The starting design is an antibody Fv directed at an Enterobacteriaceae protein containing an antitoxin Xre/MbcA/ParS toxin-binding domain.

Target: MIQTIRDSVLSKEEGEKIIRFLRVMSAAVEYFGNKAKAKEWLDKPSRALSYKKPIELISSESGAQTVLNLIGRMSYGVYS

Starting design: VH: EVQLQQSGAELVRPGALVKLSCKASGFDFSFYFIHWVKQRPEQGLELIGWIYPLRGRTIYDPKFQDKASITADTSSNTAYLQLSSLTSEDTAVYYCARDEEGVPDYWGQGTTLTVSS VL: DIKMTQSPSSMSASLGESVTITCKASRDVENWLSWYQQKPWKSPKTLIYYASDLADGVPSRFSGSGSGQDYSLTISSLESDDTATYYCLQHNGVPHTFGSGTKLELK

A model of the two together, with the target as the first chain:
Amino acid sequence: MIQTIRDSVLSKEEGEKIIRFLRVMSAAVEYFGNKAKAKEWLDKPSRALSYKKPIELISSESGAQTVLNLIGRMSYGVYS
Amino acid sequence: EVQLQQSGAELVRPGALVKLSCKASGFDFSFYFIHWVKQRPEQGLELIGWIYPLRGRTIYDPKFQDKASITADTSSNTAYLQLSSLTSEDTAVYYCARDEEGVPDYWGQGTTLTVSS
Amino acid sequence: DIKMTQSPSSMSASLGESVTITCKASRDVENWLSWYQQKPWKSPKTLIYYASDLADGVPSRFSGSGSGQDYSLTISSLESDDTATYYCLQHNGVPHTFGSGTKLELK
């Protein structure tokens, strides 16, 4: 087994992805009121996102902002 | 299969109160907004309001804030529309609809309410 | 409230023709607009999501277009089954608001 320098090099990039995921997940949990439902939604193709899965978009900051904007619009006038 | 089964037609007198029901099946009711929509004869569709069943949070069109009360019972997968102080203006077909990501996608069959003296 | 101006209010057309129904919003609705078909004595049926995305099971002769404030539903190759009232709905702002409807009759 090679647990190596690769793991330590990827940890910064993985750390940034984890932070973006946590931001999006936190918003989704706030919207749905349930962690399991928020996870399910993130992993399903979304008609509002041209059938992309929300979780696929959060690999980048711009994609994560797109998902956050969608959640905000779905919540607009409802609550947080 | 997503279904919204609405309660039967109602004939009521002015000043009465009525409670219409919308029973959901085929989806996880607690996590979908349910809309209530009014359609008067020869008129278009009007949103009354909606509810998120898990939290019981409702939002009303201002025109209906003093007329309508929307509730949900997650144990029976049923949403309710209560209309009070009925007048002839309340004679209409009332629909419930499921909301997916901000858009109504499945509709109940409608409930006809007739308010007649 | 976002006002939806739908036109025409009614129309007649022949089998096989194409017709276009329009909705104009009082503000940009950013393609958060859907189209519904309501046949006599029936509940509305979703035709189009997000201005142009055809709902499952809807024939491809239905199409939606537009952006900003101006949206259109086009029905090509009209069939007798297309006799219905058509509504747009904006779901960009709260309250969500419907167009006033277009009654389509075949000659």
């Amino acid at each position: 087994m090679i647990q190596t320098i690769r793991d330590s090099v990827l940890s910064k990039e993985e750390g940034e992805k984890i932070i973006r995921f946590l931001r999006v997940m936190s918003a989704a949990v706030e919207y749905f009121g349930n962690k399991a439902k928020a996870k399910e939604w993130l992993d399903k193709p979304s008609r509002a996102l041209s059938y992309k899965k929300p979780i696929e978009l959060i690999s980048s900051e711009s994609g994560a902002q797109t998902v956050l904007n969608l959640i905000g619009r779905m919540s607009y006038g409802v609550y947080s | 299969e997503v279904q919204l089964q609405q309660s039967g037609a109602e004939l009521v007198r002015p000043g009465a109160l009525v409670k219409l029901s919308c029973k959901a099946s085929g989806f996880d009711f607690s996590f979908y907004f349910i809309h209530w929509v009014k359609q008067r004869p020869e008129q278009g569709l009007e949103l009354i309001g909606w509810i998120y069943p898990l939290r019981g949070r409702t939002i009303y069109d201002p025109k209906f804030q003093d007329k309508a009360s929307i509730t949900a019972d997650t144990s029976s997968n049923t949403a309710y529309l209560q209309l009070s102080s009925l007048t002839s203006e309340d004679t209409a077909v009332y629909y419930c609809a499921r909301d997916e990501e901000g858009v109504p996608d499945y509709w109940g069959q409608g409930t006809t309410l007739t308010v007649s003296s | 409230d976002i006002k939806m101006t739908q036109s025409p209010s009614s129309m007649s057309a022949s089998l096989g023709e194409s017709v276009t129904i329009t909705c104009k919003a009082s503000r940009d609705v950013e393609n958060w607009l859907s189209w519904y078909q309501q046949k006599p004595w029936k509940s509305p049926k979703t035709l189009i999501y997000y201005a142009s995305d055809l709902a499952d099971g809807v024939p491809s002769r239905f199409s939606g277009s537009g952006s900003g404030q101006d949206y259109s539903l086009t029905i090509s190759s009209l069939e007798s089954d297309d006799t219905a009232t058509y509504y747009c709905l904006q779901h960009n702002g709260v309250p969500h608001t419907f167009g006033s409807g277009t009654k389509l009759e075949l000659k």

Binder residues are marked HC (heavy chain) or LC (light chain) and numbered sequentially along each chain; unmarked residues are the target's. CDR-H1 and CDR-H2 cover the target from E30 to K37 and from G77 to Y79, while HC E101 in CDR-H3 hydrogen-bonds to W41, S46 and A48. The light chain meets R47 and Y51 in a loop and L70, R73 and Y76 on a helix.

Nothing here is measured in a lab: every structure and effect is a computational prediction. Each trial edits the parent sequence, the best design so far.

## Trial 1

Are HC F33->N, LC E30->Q and LC D53->E likely to make the binder stickier?

Prediction: No, likely unchanged. HC N33 trades aromatic packing for hydrogen bonds to Y31 and the M74 backbone. LC Q30 holds R73 by a hydrogen bond instead of a salt bridge, and LC E53 loses the salt bridge to R47. Either the gains offset the losses or these salt bridges add little. The parent stays.

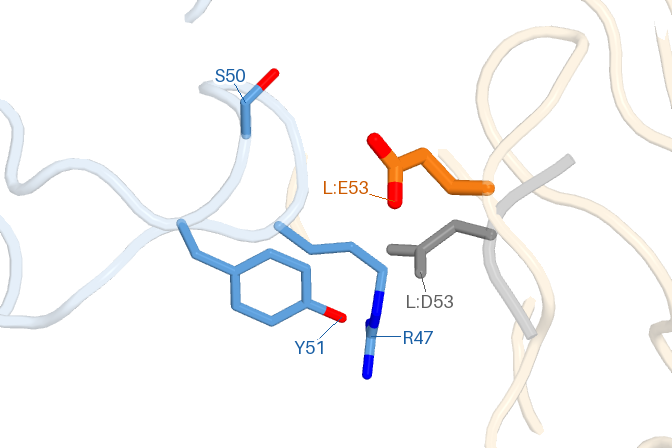
LC D53->E near target R47, S50 and Y51, with the old side chain gray, the new one orange and the target blue. The close-ups each come from a single predicted structure, whose polar contacts are dashed; the text follows the consensus of the predictions, so the two can differ.

## Trial 2

Do HC R57->K, LC Y49->T and LC D53->H compromise binding relative to the parent sequence?

Prediction: No, the variant roughly matches it. HC K57 lets go of V78 and Y79, and the small LC T49 only grazes R47. However, LC H53 lies against R47 and hydrogen-bonds to its backbone, while HC W50 picks up V78, perhaps compensating. The edits are not kept.

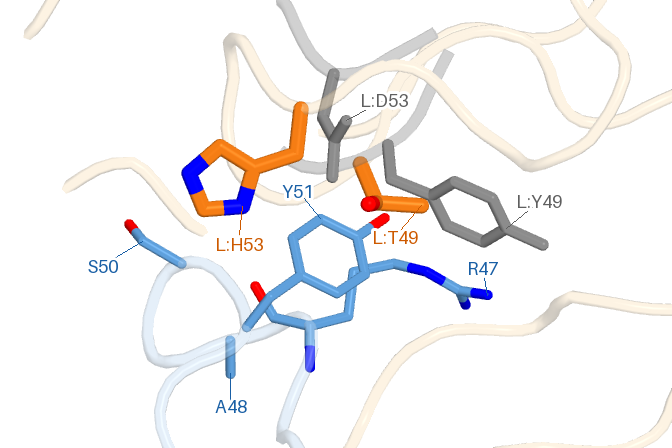
LC D53->H and LC Y49->T beside target R47, A48, S50 and Y51.

## Trial 3

Is this a worse binder after HC Y52->F, HC L54->A and HC E100->D?

Prediction: No, it binds better. Without its hydroxyl, HC F52 gives up a hydrogen bond to the F32 backbone but rests against both Y31 and F32. HC A54 withdraws from G33, and HC 100 has no lasting contact either way. HC F31 also gains F32, and HC D28 forms a salt bridge with K37. Closer aromatic packing may explain the gain, though no edit is isolated. All three carry forward.

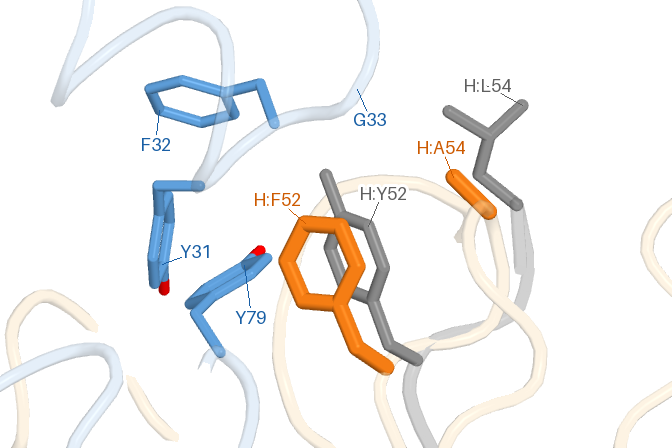
HC Y52->F and HC L54->A beside target Y31, F32, G33 and Y79.

## Trial 4

After HC R57->K, HC G102->F and LC W32->Y, does the binder bind more or less avidly?

Prediction: Far less avidly, it seems. In the parent, HC R57 touches V78, HC G102 skims M74, and LC W32 covers L70 and R73. The variant cannot be placed reliably, so contacts do not explain the loss. The parent stays.

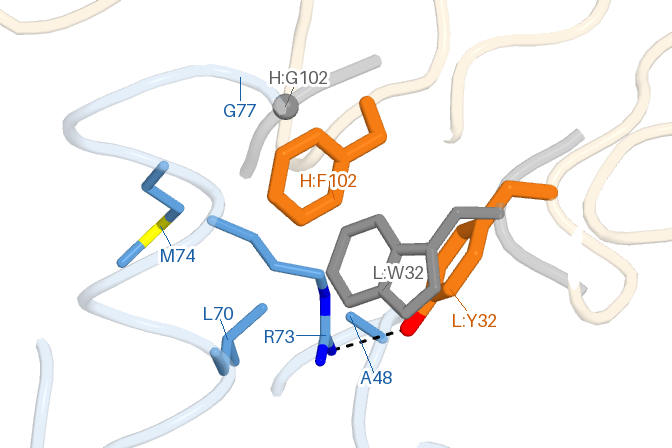
LC W32->Y and HC G102->F near target A48, L70, R73, M74 and G77.

## Trial 5

Are HC Y32->W, HC R55->N and HC I59->V likely to make the binder stickier?

Prediction: No, likely far less sticky. HC R55 forms a salt bridge and a backbone hydrogen bond with E30; the short, neutral asparagine makes neither. HC W32 stays out of contact, HC V59 meets G77, and some packing on Y31 and F32 disappears. Losing the arginine is a plausible cause. The edits are dropped.

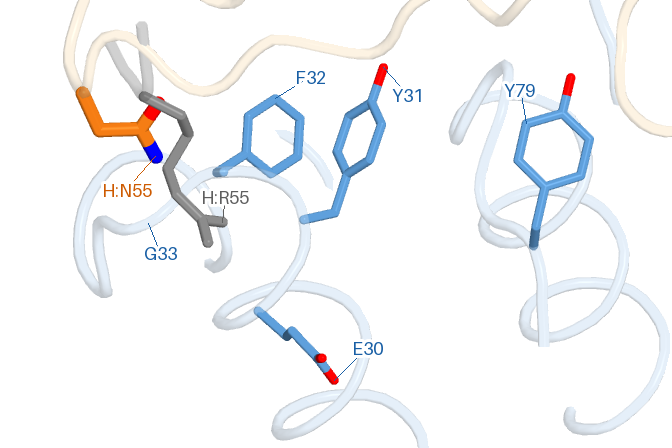
HC R55->N near target E30, Y31, F32, G33 and Y79.

## Trial 6

Do HC R55->I, HC E101->L and LC Y50->F compromise binding?

Prediction: Yes, severely, and no dependable complex emerges. Isoleucine cannot reproduce the bonds from HC R55 to E30, nor leucine those from HC E101 to W41, S46 and A48. LC F50 retains the ring that lies against R47 and A48 in the parent, so the two lost polar anchors are likelier causes. The parent stays.

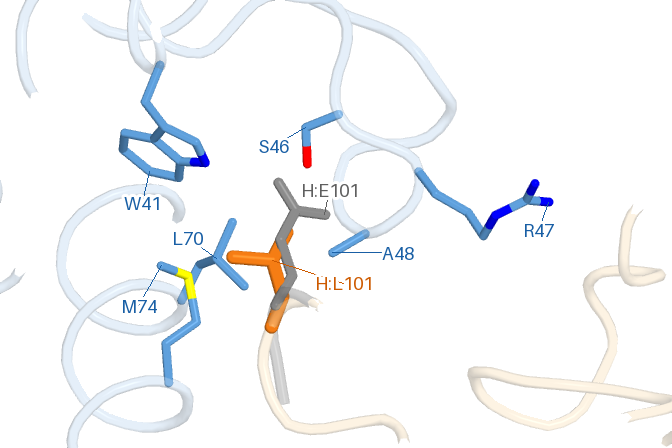
HC E101->L, overlaid on the parent's pose, among target W41, S46, R47, A48, L70 and M74.

## Trial 7

Is this a worse binder after HC D28->N, HC F31->Y and HC R55->P?

Prediction: Yes, it binds much worse. HC N28 loses the salt bridge to K37, HC Y31 leaves F32, N34 and K37 for E40, and HC P55 touches G33 instead of bonding to E30. The binder moves, and LC D53 releases R47 and Y51. Removing two charge pairs may unsettle the fit. None of the edits is kept.

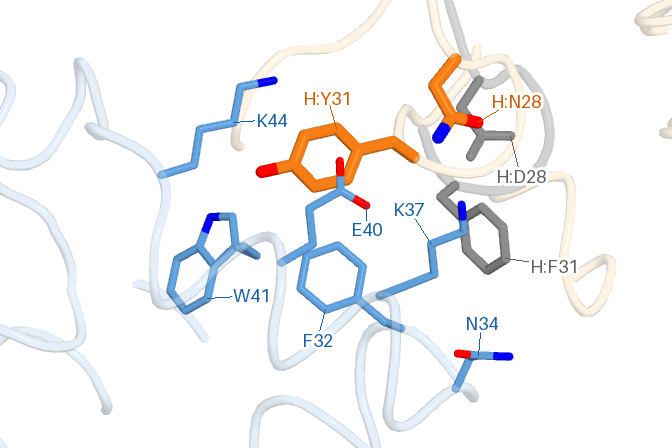
HC F31->Y and HC D28->N near target F32, N34, K37, E40, W41 and K44.

## Trial 8

After HC D28->N, HC F33->S and HC R55->Y, does the binder bind more or less avidly?

Prediction: Less avidly, it seems. The same salt bridges to K37 and E30 vanish, HC S33 scarcely reaches Y31, and the binder again changes position. HC Y55 only brushes E30, suggesting that bulk is no substitute for arginine's charge and hydrogen bonds. The parent stays.

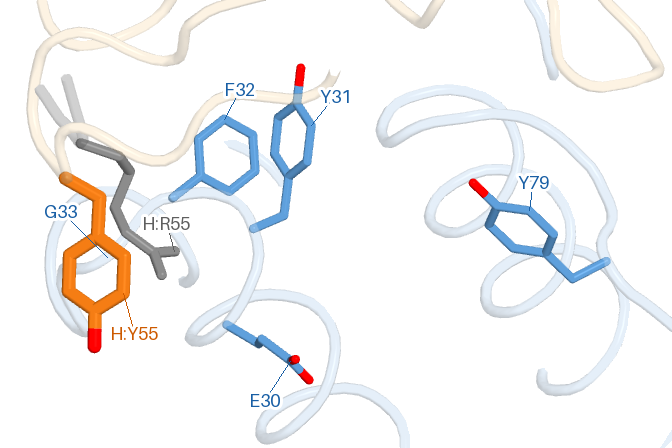
HC R55->Y near target E30, Y31, F32, G33 and Y79.

## Trial 9

Are HC F33->W, HC F52->D and LC V94->A likely to make the binder stickier?

Prediction: No, likely less sticky. HC W33 still meets Y31 and LC A94 still meets Y76, but HC D52 abandons Y31 and F32, and HC D28 loses K37. A small, charged side chain probably suits this aromatic patch poorly. The edits are dropped.

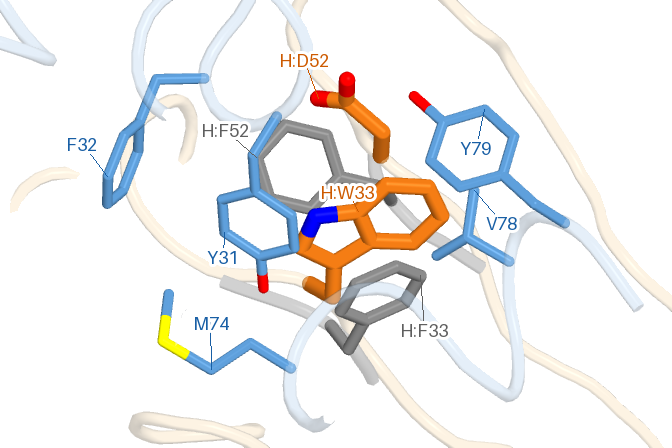
HC F33->W and HC F52->D near target Y31, F32, M74, V78 and Y79.

## Trial 10

Do LC W32->K, LC Y49->E and LC D53->I compromise binding?

Prediction: Yes, greatly, leaving the binder's position uncertain. The edits remove the rings that meet L70, R73 and R47, along with the polar bonds from LC D53 to R47 and Y51. A lysine beside R73 could also be repelled, though no new contacts are available to confirm this. The parent stays.

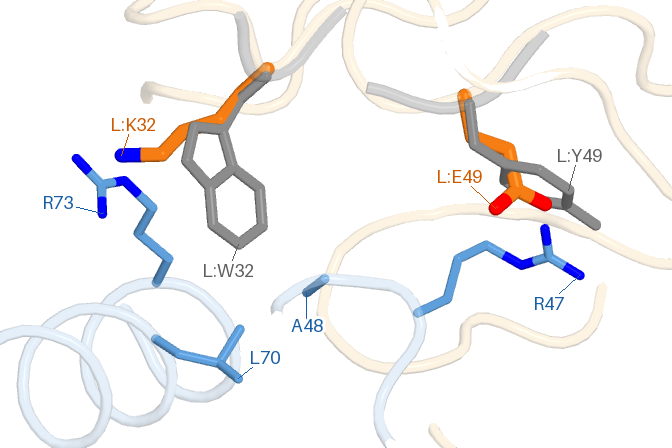
LC W32->K and LC Y49->E, overlaid on the parent's pose, near target R47, A48, L70 and R73.

## Trial 11

Is this a worse binder after HC F33->I, HC R57->F and LC V94->Y?

Prediction: Yes, it binds worse. HC F57 keeps contact with V78, but HC I33 only grazes Y31 and M74, and the larger LC Y94 loses Y76. HC D100 pairs with R47 as LC D53 lets go. Thinner packing at the two nonpolar sites may account for the decline. The edits are not kept.

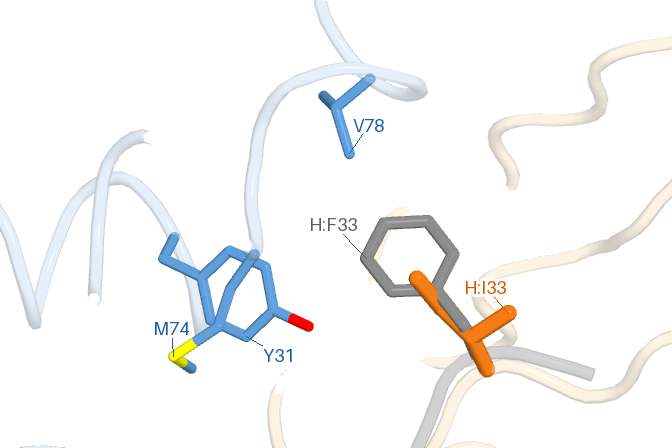
HC F33->I beside target Y31, M74 and V78.

## Trial 12

After HC F33->L, LC E30->N and LC W32->Y, does the binder bind more or less avidly?

Prediction: More avidly, it seems. HC L33 meets V78 rather than Y31, LC N30 gives up the salt bridge to R73, and LC Y32 keeps R73 but not L70. The binder resettles: HC W50 now hydrogen-bonds to the G77 backbone, while LC D53 releases R47 and Y51. The local losses do not explain the gain, which may come from the new seating. All three edits carry forward.

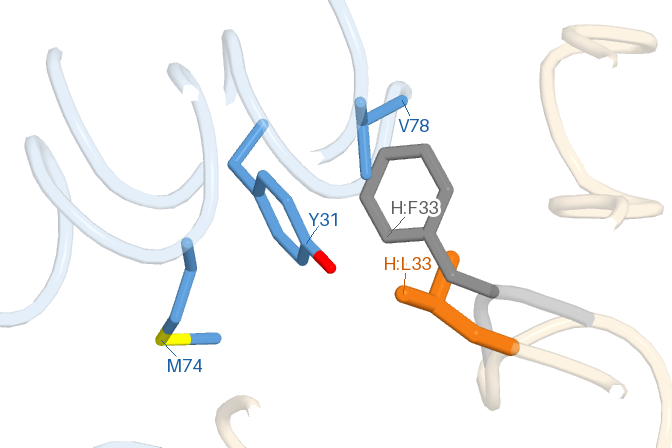
HC F33->L beside target Y31, M74 and V78.

## Trial 13

Are HC F52->W, HC R57->S and HC D105->E likely to make the binder stickier?

Prediction: No, likely far less sticky, with no trustworthy arrangement to inspect. In the parent, HC F52 fits against Y31 and V78, HC R57 hydrogen-bonds to the V78 backbone, and HC D105 pairs with R47. Tryptophan may be too large or serine too short, but the cause is unresolved. The parent stays.

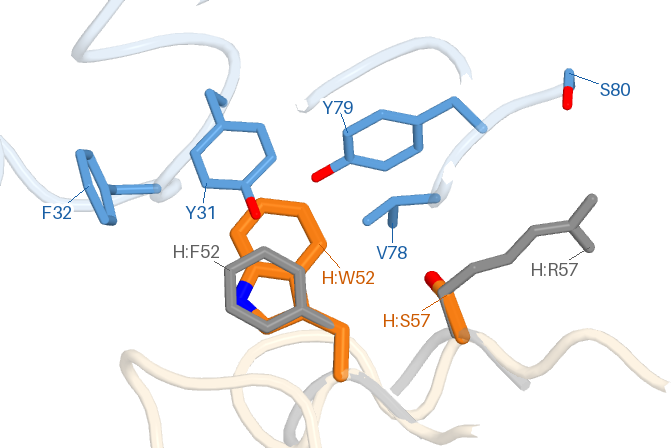
HC F52->W and HC R57->S, overlaid on the parent's pose, near target Y31, F32, V78, Y79 and S80.

## Trial 14

Do HC W50->R, HC I59->K and LC Y49->D compromise binding?

Prediction: Yes, they compromise it. HC R50 preserves the bond to G77, HC K59 spreads from V78 to G77 and S80, and LC D49 swaps ring packing for a salt bridge with R47. LC D53 also pairs with R47, but HC D100 no longer does. Burying two positive charges against a largely nonpolar stretch may cost more than the contacts return. The edits are dropped.

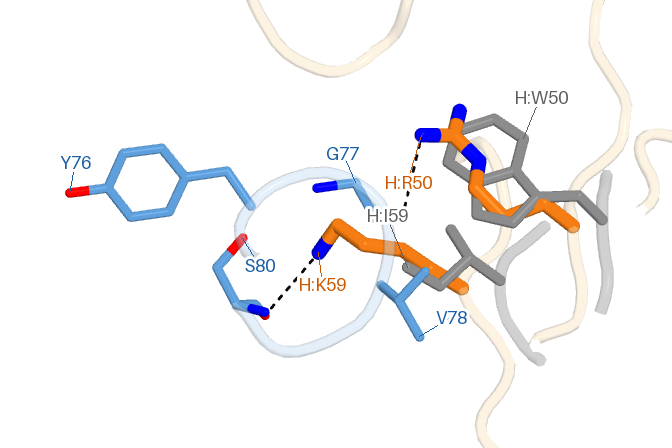
HC I59->K and HC W50->R near target Y76, G77, V78 and S80.

## Trial 15

Is this a worse binder after HC R57->K, HC G102->F and HC P104->I?

Prediction: No, it binds better. HC F102 puts a ring against L70, R73 and M74, where glycine had no lasting contact, and is the likeliest contributor. HC K57 trades its backbone hydrogen bond for packing along V78 and Y79. HC I104 stays off the target but may reshape CDR-H3, whose HC E101 and HC V103 now engage R47. All three carry forward.

Every edit from trial 4 is now present. The opposite outcome suggests that their effect depends on HC L33, HC I104 or LC N30, the only differences between the two variants.

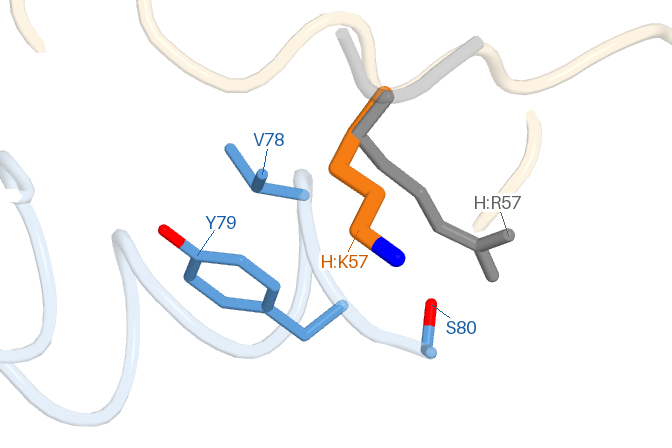
HC R57->K beside target V78, Y79 and S80.

## What the predictions favor

The best design combines the edits of trials 3, 12 and 15, and is predicted to bind far better than the starting design.

Final sequence: VH: EVQLQQSGAELVRPGALVKLSCKASGFDFSFYLIHWVKQRPEQGLELIGWIFPARGKTIYDPKFQDKASITADTSSNTAYLQLSSLTSEDTAVYYCARDDEFVIDYWGQGTTLTVSS VL: DIKMTQSPSSMSASLGESVTITCKASRDVNNYLSWYQQKPWKSPKTLIYYASDLADGVPSRFSGSGSGQDYSLTISSLESDDTATYYCLQHNGVPHTFGSGTKLELK

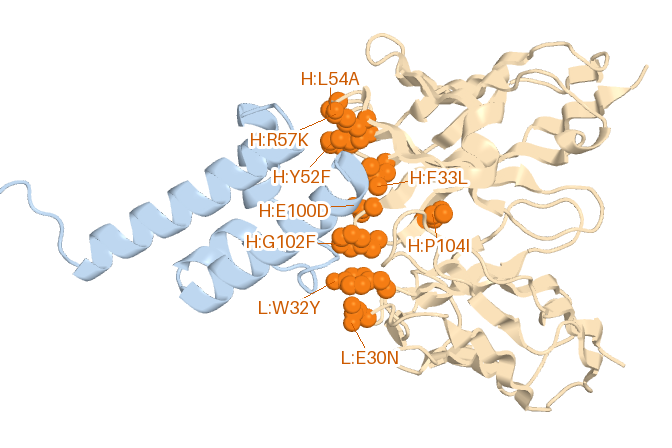
The final complex, with the target pale blue, the binder pale orange and the changed side chains as orange spheres.

The predictions favor aromatic cover for the target's nonpolar surfaces: HC F31 on F32, HC F52 on Y31 and V78, HC W50 on G77, and HC F102 on L70 and M74. Compact LC V94 suits Y76, and LC Y32 and LC N92 hold R73 without a salt bridge.

They also favor well-placed polar anchors: HC R55 at E30 and Y79, HC D28 at K37, and HC E101 at W41, S46 and A48. R47 takes both the acids HC D100 and HC D105 and the rings of LC Y49 and LC Y50.

Edits to avoid include replacing HC R55, which accompanies a predicted loss every time, stripping the polar group from HC E101, and putting charges in place of the rings at HC 50, HC 52 or LC 32. Because the edits come in groups, these preferences are inferences, and each may depend on its neighbors.